The binder covers a patch of DNA polymerase III subunit chi, from Aquabacterium sp., where helices, strands and loops bring aromatic side chains and prolines together with polar residues. All structures and outcomes here are model predictions, untested by experiment.

Target sequence: MNVIFHFNVPDKLGYALRLARKVHAGGHRAMIVGADADLDKLNRWLWEQDPNDFVPHVRVPRSGAVAPRLLPTPLWLGEAPAEAGCGLLLNLGDDMPTPLDRVARVNELVSTDPEDRSRARARWRRYEELGWSIQRHEVPS

Starting nanobody: EVQLVESGGGLVQAGESLRLSCAASGSVSGILIMGWYRQPPGKQREGVAAINVEDRIAYAESVKGRFAISKANAKNTVYLQMNSLRPEDTAVYYCKVYRGHHYYWGQGTQVTVSS

Modelled complex:
């Protein structure tokens, strides 16, 4: 179990999109976990903002059930980890993405905001308590 | 493997309409997105419209209100209805689908809009 903390991210949503596209290009399945308002923006942006690429994705409904035809979708957006076969998470939220029992890798995104950094230090400590391997990546300014 | 065949291109006058079709064959189960792209003369290929398995539709800003994408699931076919055509819509139009972690492209069909 491995977590990478990406520090000094100036634009979390833009960074998450770029990272998700990179993971998709590598042939991996991923889930972006975050607050409903951020997921609404990403859901629109992934479909509408890039006229040269319509990215395959699904917004997980609050019921947690995704239509069977959408289960092969490589990119999932949800407020919590779902049964998607997504071994990789991108966490935009303030809290630990739970449950983690079927997750191999987490990418934690940390902005330049002092409050966000403080919340990220709390999550780092929780990953340590769980015995996860933790890596640090500083985003160049 | 997915094979795509576009049809319906041609030469038309400004203000007229054309309807493009793209029929998918081969391993068509599990197609998640079908879409249309175009390459204007001397320019890069650009997205025009796309539709997914839940009938979510997106359009490029330049074609909103003039173009309509639709699909016939039983035929694995996607359509592009192009109304109020303008000379700047002149391009080679390509069908693109996403299935099985791969993108597949058609050969393209020429659309020429004269003033």
């Amino acid at each position: 179990m491995n977590v990478i903390f990406h520090f000094n991210v100036p634009d979390k949503l833009g960074y998450a999109l770029r990272l998700a596209r990179k993971v998709h290009a590598g042939g991996h399945r991923a889930m972006i976990v975050g607050a409903d308002a951020d997921l609404d923006k990403l859901n629109r942006w992934l479909w509408e903002q890039d006229p040269n690429d319509f990215v395959p994705h699904v917004r997980v409904p609050r019921s947690g059930a995704v239509a069977p035809r959408l289960l092969p979708t490589p990119l999932w957006l949800g407020e919590a980890p779902a049964e998607a076969g997504c071994g990789l998470l991108l966490n935009l939220g303030d809290d630990m993405p739970t449950p983690l029992d079927r997750v191999a890798r987490v990418n934690e995104l940390v902005s330049t905001d002092p409050e966000d950094r403080s919340r990220a230090r709390a999550r780092w400590r929780r990953y340590e308590e769980l015995g996860w391997s933790i890596q640090r990546h500083e985003v160049p300014s | 493997e997915v094979q795509l065949v576009e049809s319906g291109g041609g030469l038309v006058q400004a203000g007229e309409s054309l309807r493009l079709s793209c029929a998918a064959s081969g391993s068509v189960s599990g197609i998640l997105i079908m879409g249309w792209y175009r390459q204007p003369p001397g320019k890069q290929r650009e997205g025009v419209a796309a539709i997914n398995v839940e009938d979510r539709i997106a359009y490029a800003e330049s074609v909103k209100g003039r173009f309509a994408i639709s699909k016939a699931n039983a035929k694995n076919t996607v359509y592009l209805q192009m109304n109020s055509l303008r000379p700047e819509d002149t391009a080679v139009y390509y069908c693109k689908v996403y299935r099985g972690h791969h993108y597949y492209w058609g050969q393209g069909t020429q659309v020429t809009v004269s003033s």

Numbering runs sequentially along each chain, without an antibody scheme, and substitutions always belong to the binder. At the start, binder Ile33, Ala50 and Ala58 lie against a hydrophobic surface formed by target Trp47, Phe54 and Pro56.

## Mutant 1: V53E, E54Y, Y103F

With V53E, E54Y and Y103F together, predicted affinity falls sharply. Binder Val53 and Glu54, in CDR2, originally touch target Leu70, while Tyr103, in CDR3, only grazes the target. The mutant cannot be placed reliably, and no single substitution can be blamed.

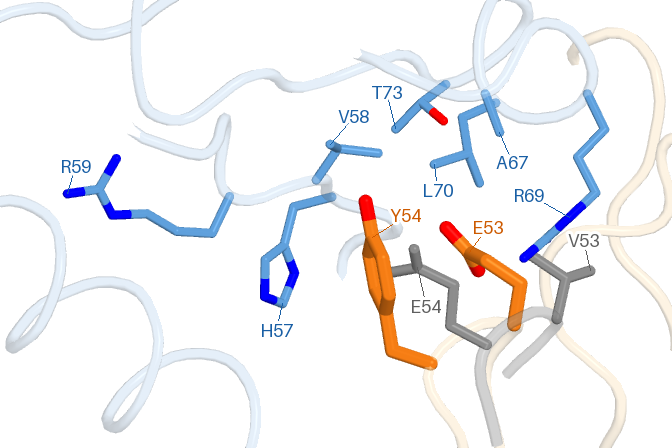
V53E and E54Y near target Arg69 and Leu70, with old side chains gray, new ones orange and target residues blue. Dashes in these pictures mark polar contacts in a single prediction; the text counts only contacts that most of the models share.

## Mutant 2: I33Y, A50Y, E54W

Predicted affinity is far lower with I33Y, A50Y and E54W, and the binding position becomes uncertain. Binder Ile33, in CDR1, and Ala50, in CDR2, already meet target Trp47, so large rings may crowd that surface, though their effects cannot be separated.

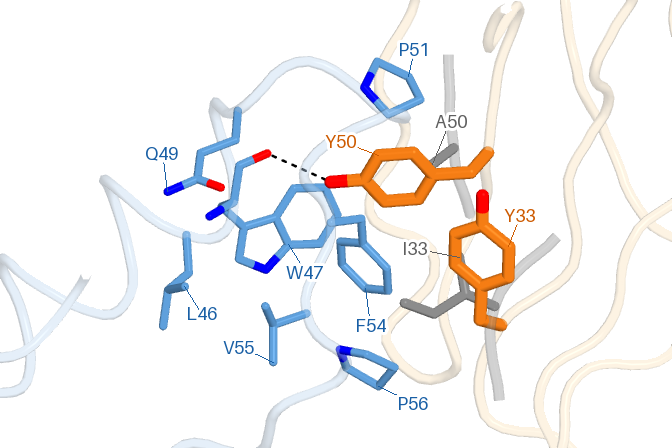
I33Y and A50Y beside target Trp47, Phe54 and Pro56.

## Mutant 3: I57T

I57T leaves predicted affinity about the same. The CDR2 isoleucine only brushes target Trp47 and threonine makes no lasting contact, so little seems to be at stake.

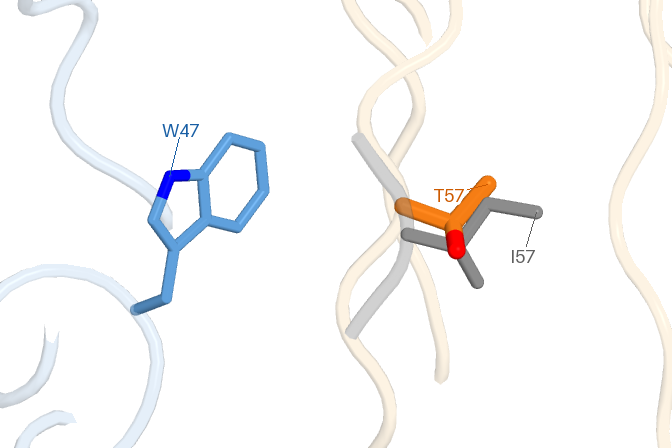
I57T beside target Trp47.

## Mutant 4: R56L

After R56L, predicted affinity falls steeply. Binder Arg56, in CDR2, hydrogen-bonds to target Asn43 and His57 while lying against Trp47. Leucine's side chain cannot form such bonds, and no dependable binding arrangement emerges.

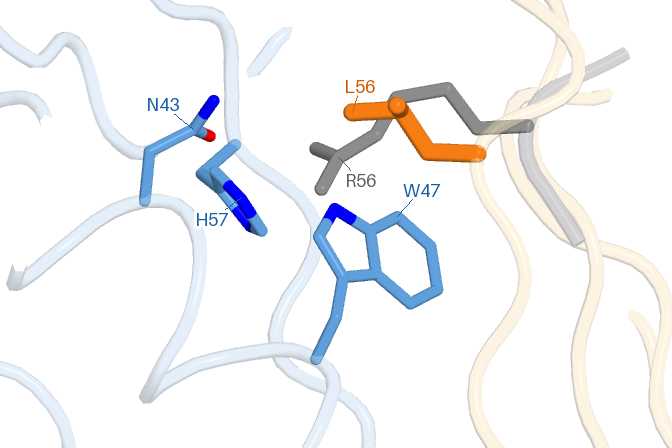
R56L with target Asn43, Trp47 and His57.

## Mutant 5: A58D

A58D gives a much lower predicted affinity. The CDR2 alanine nestles against target Trp47 and Phe54, where burying a carboxylate would probably be costly. The mutant's placement is too uncertain to confirm this.

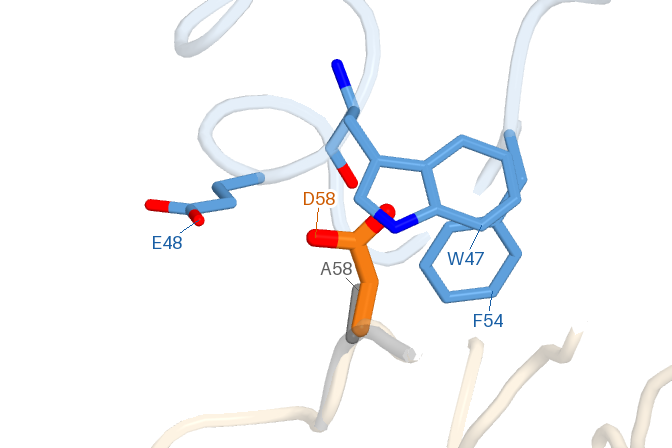
A58D laid onto the earlier design's pose, near target Trp47, Glu48 and Phe54.

## Mutant 6: R56N

Predicted affinity falls with R56N. Asparagine is polar but perhaps too short: it loses the hydrogen bonds to target Asn43 and His57 and only skims Trp47. Added contact between binder Val53 and target Arg69 does not compensate.

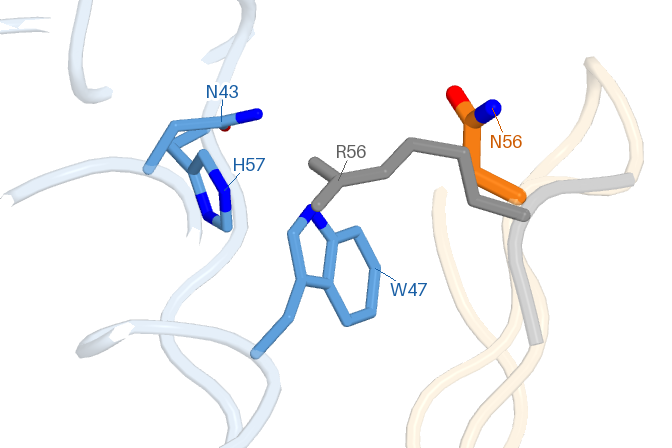
R56N with target Asn43, Trp47 and His57.

## Mutant 7: I33L

With I33L, predicted affinity rises. Leucine keeps isoleucine's contacts with target Trp47 and Pro56 and also reaches Phe54, while binder Val53 settles against target Arg69. Moving the branch outward may suit this hydrophobic surface without adding bulk. This becomes the best design so far.

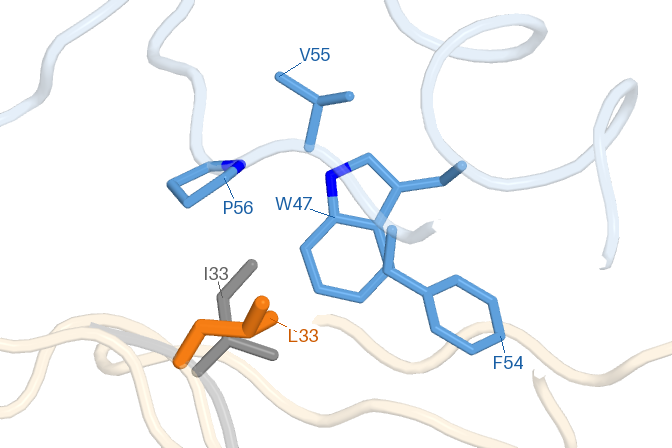
I33L against target Trp47, Phe54 and Pro56.

## Mutant 8: R56E

Added to I33L, R56E makes little difference to predicted affinity. Glutamate stays against target Trp47 but loses arginine's hydrogen bonds, and binder Ala50 slips off Trp47. Those bonds are therefore apparently dispensable here. A fairly long polar side chain may suffice, although the contacts do not fully explain this tolerance. Arginine stays.

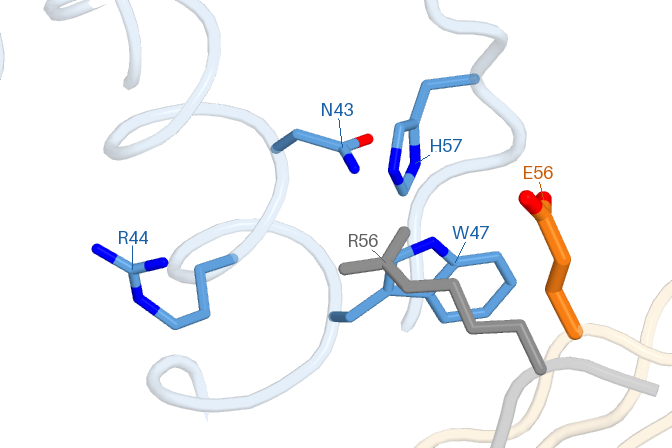
R56E with target Asn43, Arg44, Trp47 and His57.

## Mutant 9: N52W

Predicted affinity is higher with N52W. The CDR2 asparagine touches only target Trp47, whereas tryptophan's broad ring also spans Pro56 and Thr73, plausibly burying more surface.

The surroundings shift too. Binder Gly47, Tyr98 and His101 gain hydrogen bonds to the target's Asn52 backbone, Pro72 backbone and Arg29, respectively. Binder Leu32 loses target Thr73, and binder Val53 and Glu54 loosen from target Leu70. The best design so far now carries I33L and N52W.

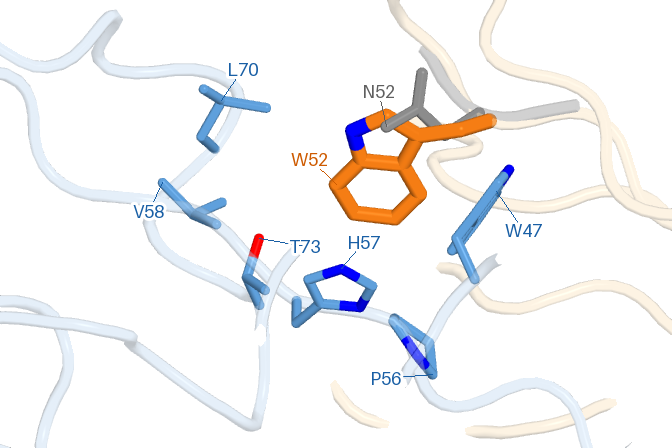
N52W beside target Trp47, Pro56 and Thr73.

## Mutant 10: L33Y

L33Y brings a large fall in predicted affinity. Leucine in this background rests on target Pro56, and tyrosine touches both Pro56 and Phe54, so the contacts do not explain the loss. The bulkier, hydroxyl-bearing ring may simply fit poorly.

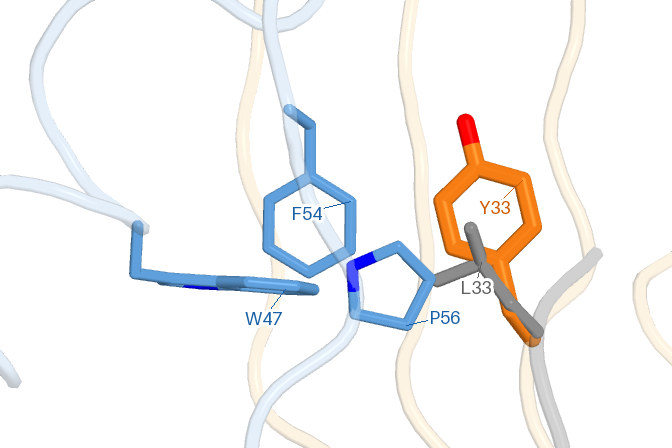
L33Y near target Trp47, Phe54 and Pro56.

## Mutant 11: A58G

Predicted affinity holds roughly steady with A58G. Removing the methyl group thins the contact with target Trp47 and Phe54. Perhaps in compensation, binder Trp52 hydrogen-bonds to the backbone of target His57, and binder Val53 regains target Leu70. Alanine is retained.

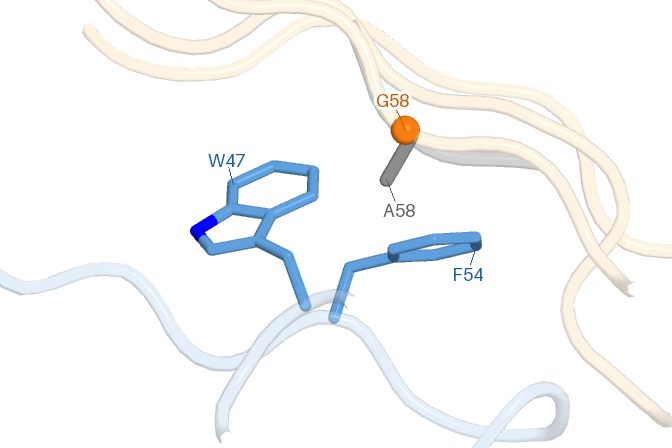
A58G beside target Trp47 and Phe54.

## Mutant 12: L33R

With L33R, predicted affinity is far lower. A long, charged side chain replaces the leucine on target Pro56, and the binder's position becomes unclear. Together with the tyrosine result, this suggests a site for a moderate-sized aliphatic group.

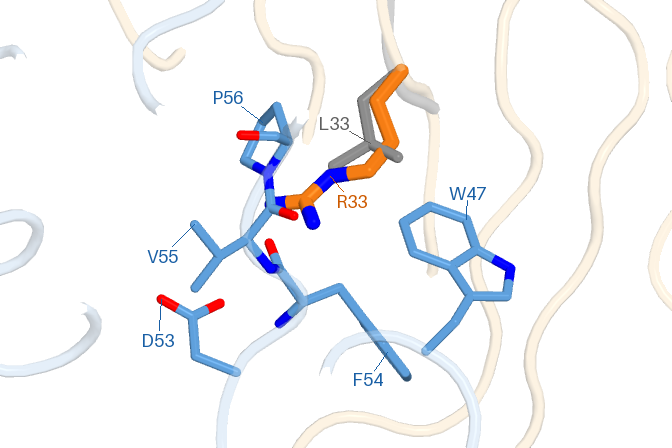
L33R laid onto the earlier design's pose, near target Trp47, Asp53, Phe54 and Pro56.

## Mutant 13: I57T, A58G, Y59L

Combining I57T, A58G and Y59L in CDR2 makes predicted affinity rise. Binder position 57 loses a backbone hydrogen bond to target Trp47, Gly58 only brushes Trp47 and Phe54, and binder Tyr37 eases off target Phe54. Leu59 grazes that same ring, where tyrosine had no stable contact.

These mostly lighter contacts do not account for the gain. I57T and A58G each changed little alone, but Y59L is never isolated, so credit belongs to the combination. All three join the best design so far.

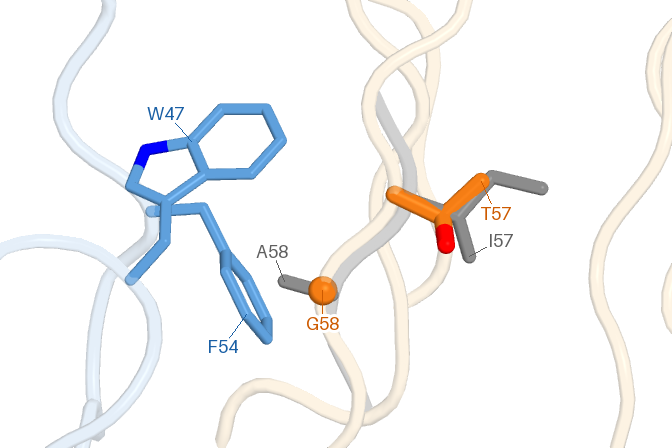
A58G and I57T beside target Trp47 and Phe54.

## Mutant 14: W52L, E54V, Y98I

Predicted affinity falls a long way with W52L, E54V and Y98I. Binder Leu52 keeps target Trp47 but loses Pro56 and Thr73. In CDR3, Ile98 keeps target Pro56 but gives up Pro74 and the hydrogen bond to Pro72, while binder Tyr103 loses target His24 and Pro56. Binder Val54 does gain firmer contact with target Leu70. Losing two broad rings is a plausible cause, though neither loss is tested alone.

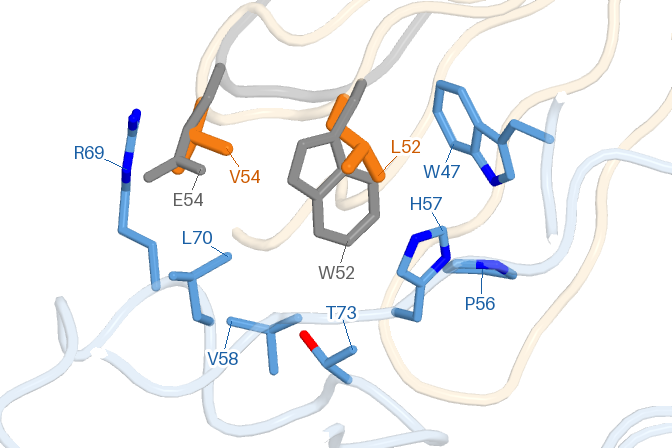
W52L and E54V near target Trp47, Pro56, Leu70 and Thr73.

## Mutant 15: A50S, T57L, G58Y

A50S, T57L and G58Y together leave predicted affinity much lower. Binder Ser50 loses alanine's contacts with target Trp47 and Phe54, and Leu57, like threonine, only skims Trp47. Binder Tyr58 reaches target Trp47, Gln49 and Pro51, hydrogen-bonding to the Gln49 backbone. However, binder Leu33 leaves target Trp47, and binder Tyr37 loses hydrogen bonds to target Asp53 and Phe54. The new ring may displace its neighbors, but serine could equally be responsible.

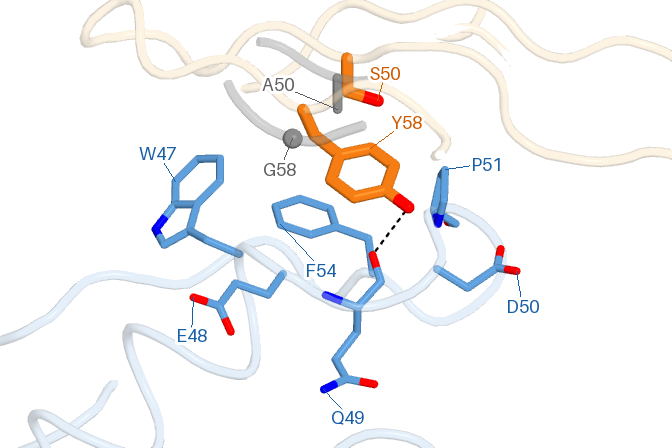
G58Y and A50S near target Trp47, Gln49, Pro51 and Phe54.

## What this target wants

The best design overall is mutant 13, carrying I33L, N52W, I57T, A58G and Y59L. Its interface is modelled with confidence, and its predicted affinity is far higher than at the start.

Final sequence: EVQLVESGGGLVQAGESLRLSCAASGSVSGILLMGWYRQPPGKQREGVAAIWVEDRTGLAESVKGRFAISKANAKNTVYLQMNSLRPEDTAVYYCKVYRGHHYYWGQGTQVTVSS

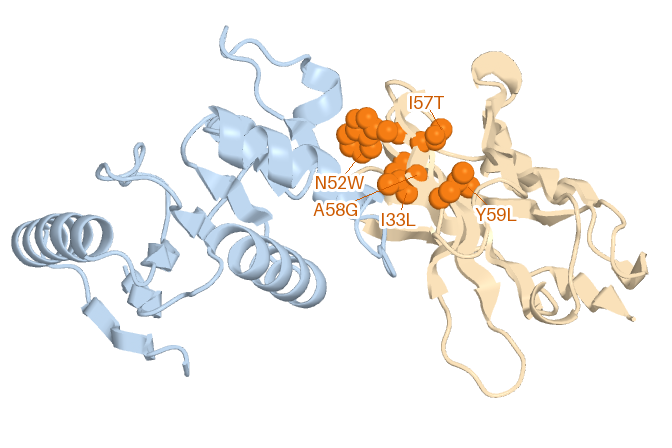
The final complex, with the target pale blue, the binder pale orange and side chains that differ from the start as orange spheres.

The predictions favor closely fitted hydrophobic cover over target Trp47, Phe54 and Pro56. On the binder, that means leucine at 33, tryptophan at 52 and small residues at 50 and 58, with Gly58 flanked by Thr57 and Leu59. Position 56 appears to suit a longer polar side chain: arginine reaches target Asn43 and His57, though glutamate is tolerated.

Around this center, binder Tyr98 covers target Pro56 and Pro74, binder His101 and Tyr103 hydrogen-bond to target Arg29 and His24, and binder Tyr37 and Lys96 engage target Asp53. None of these five is tested individually.

The predictions disfavor tyrosine or arginine at binder position 33, aspartate at 58, and leucine or asparagine at 56. Less certainly, because the substitutions come in groups, they argue against large rings at 50 or 58 and against removing the rings at 52 and 98.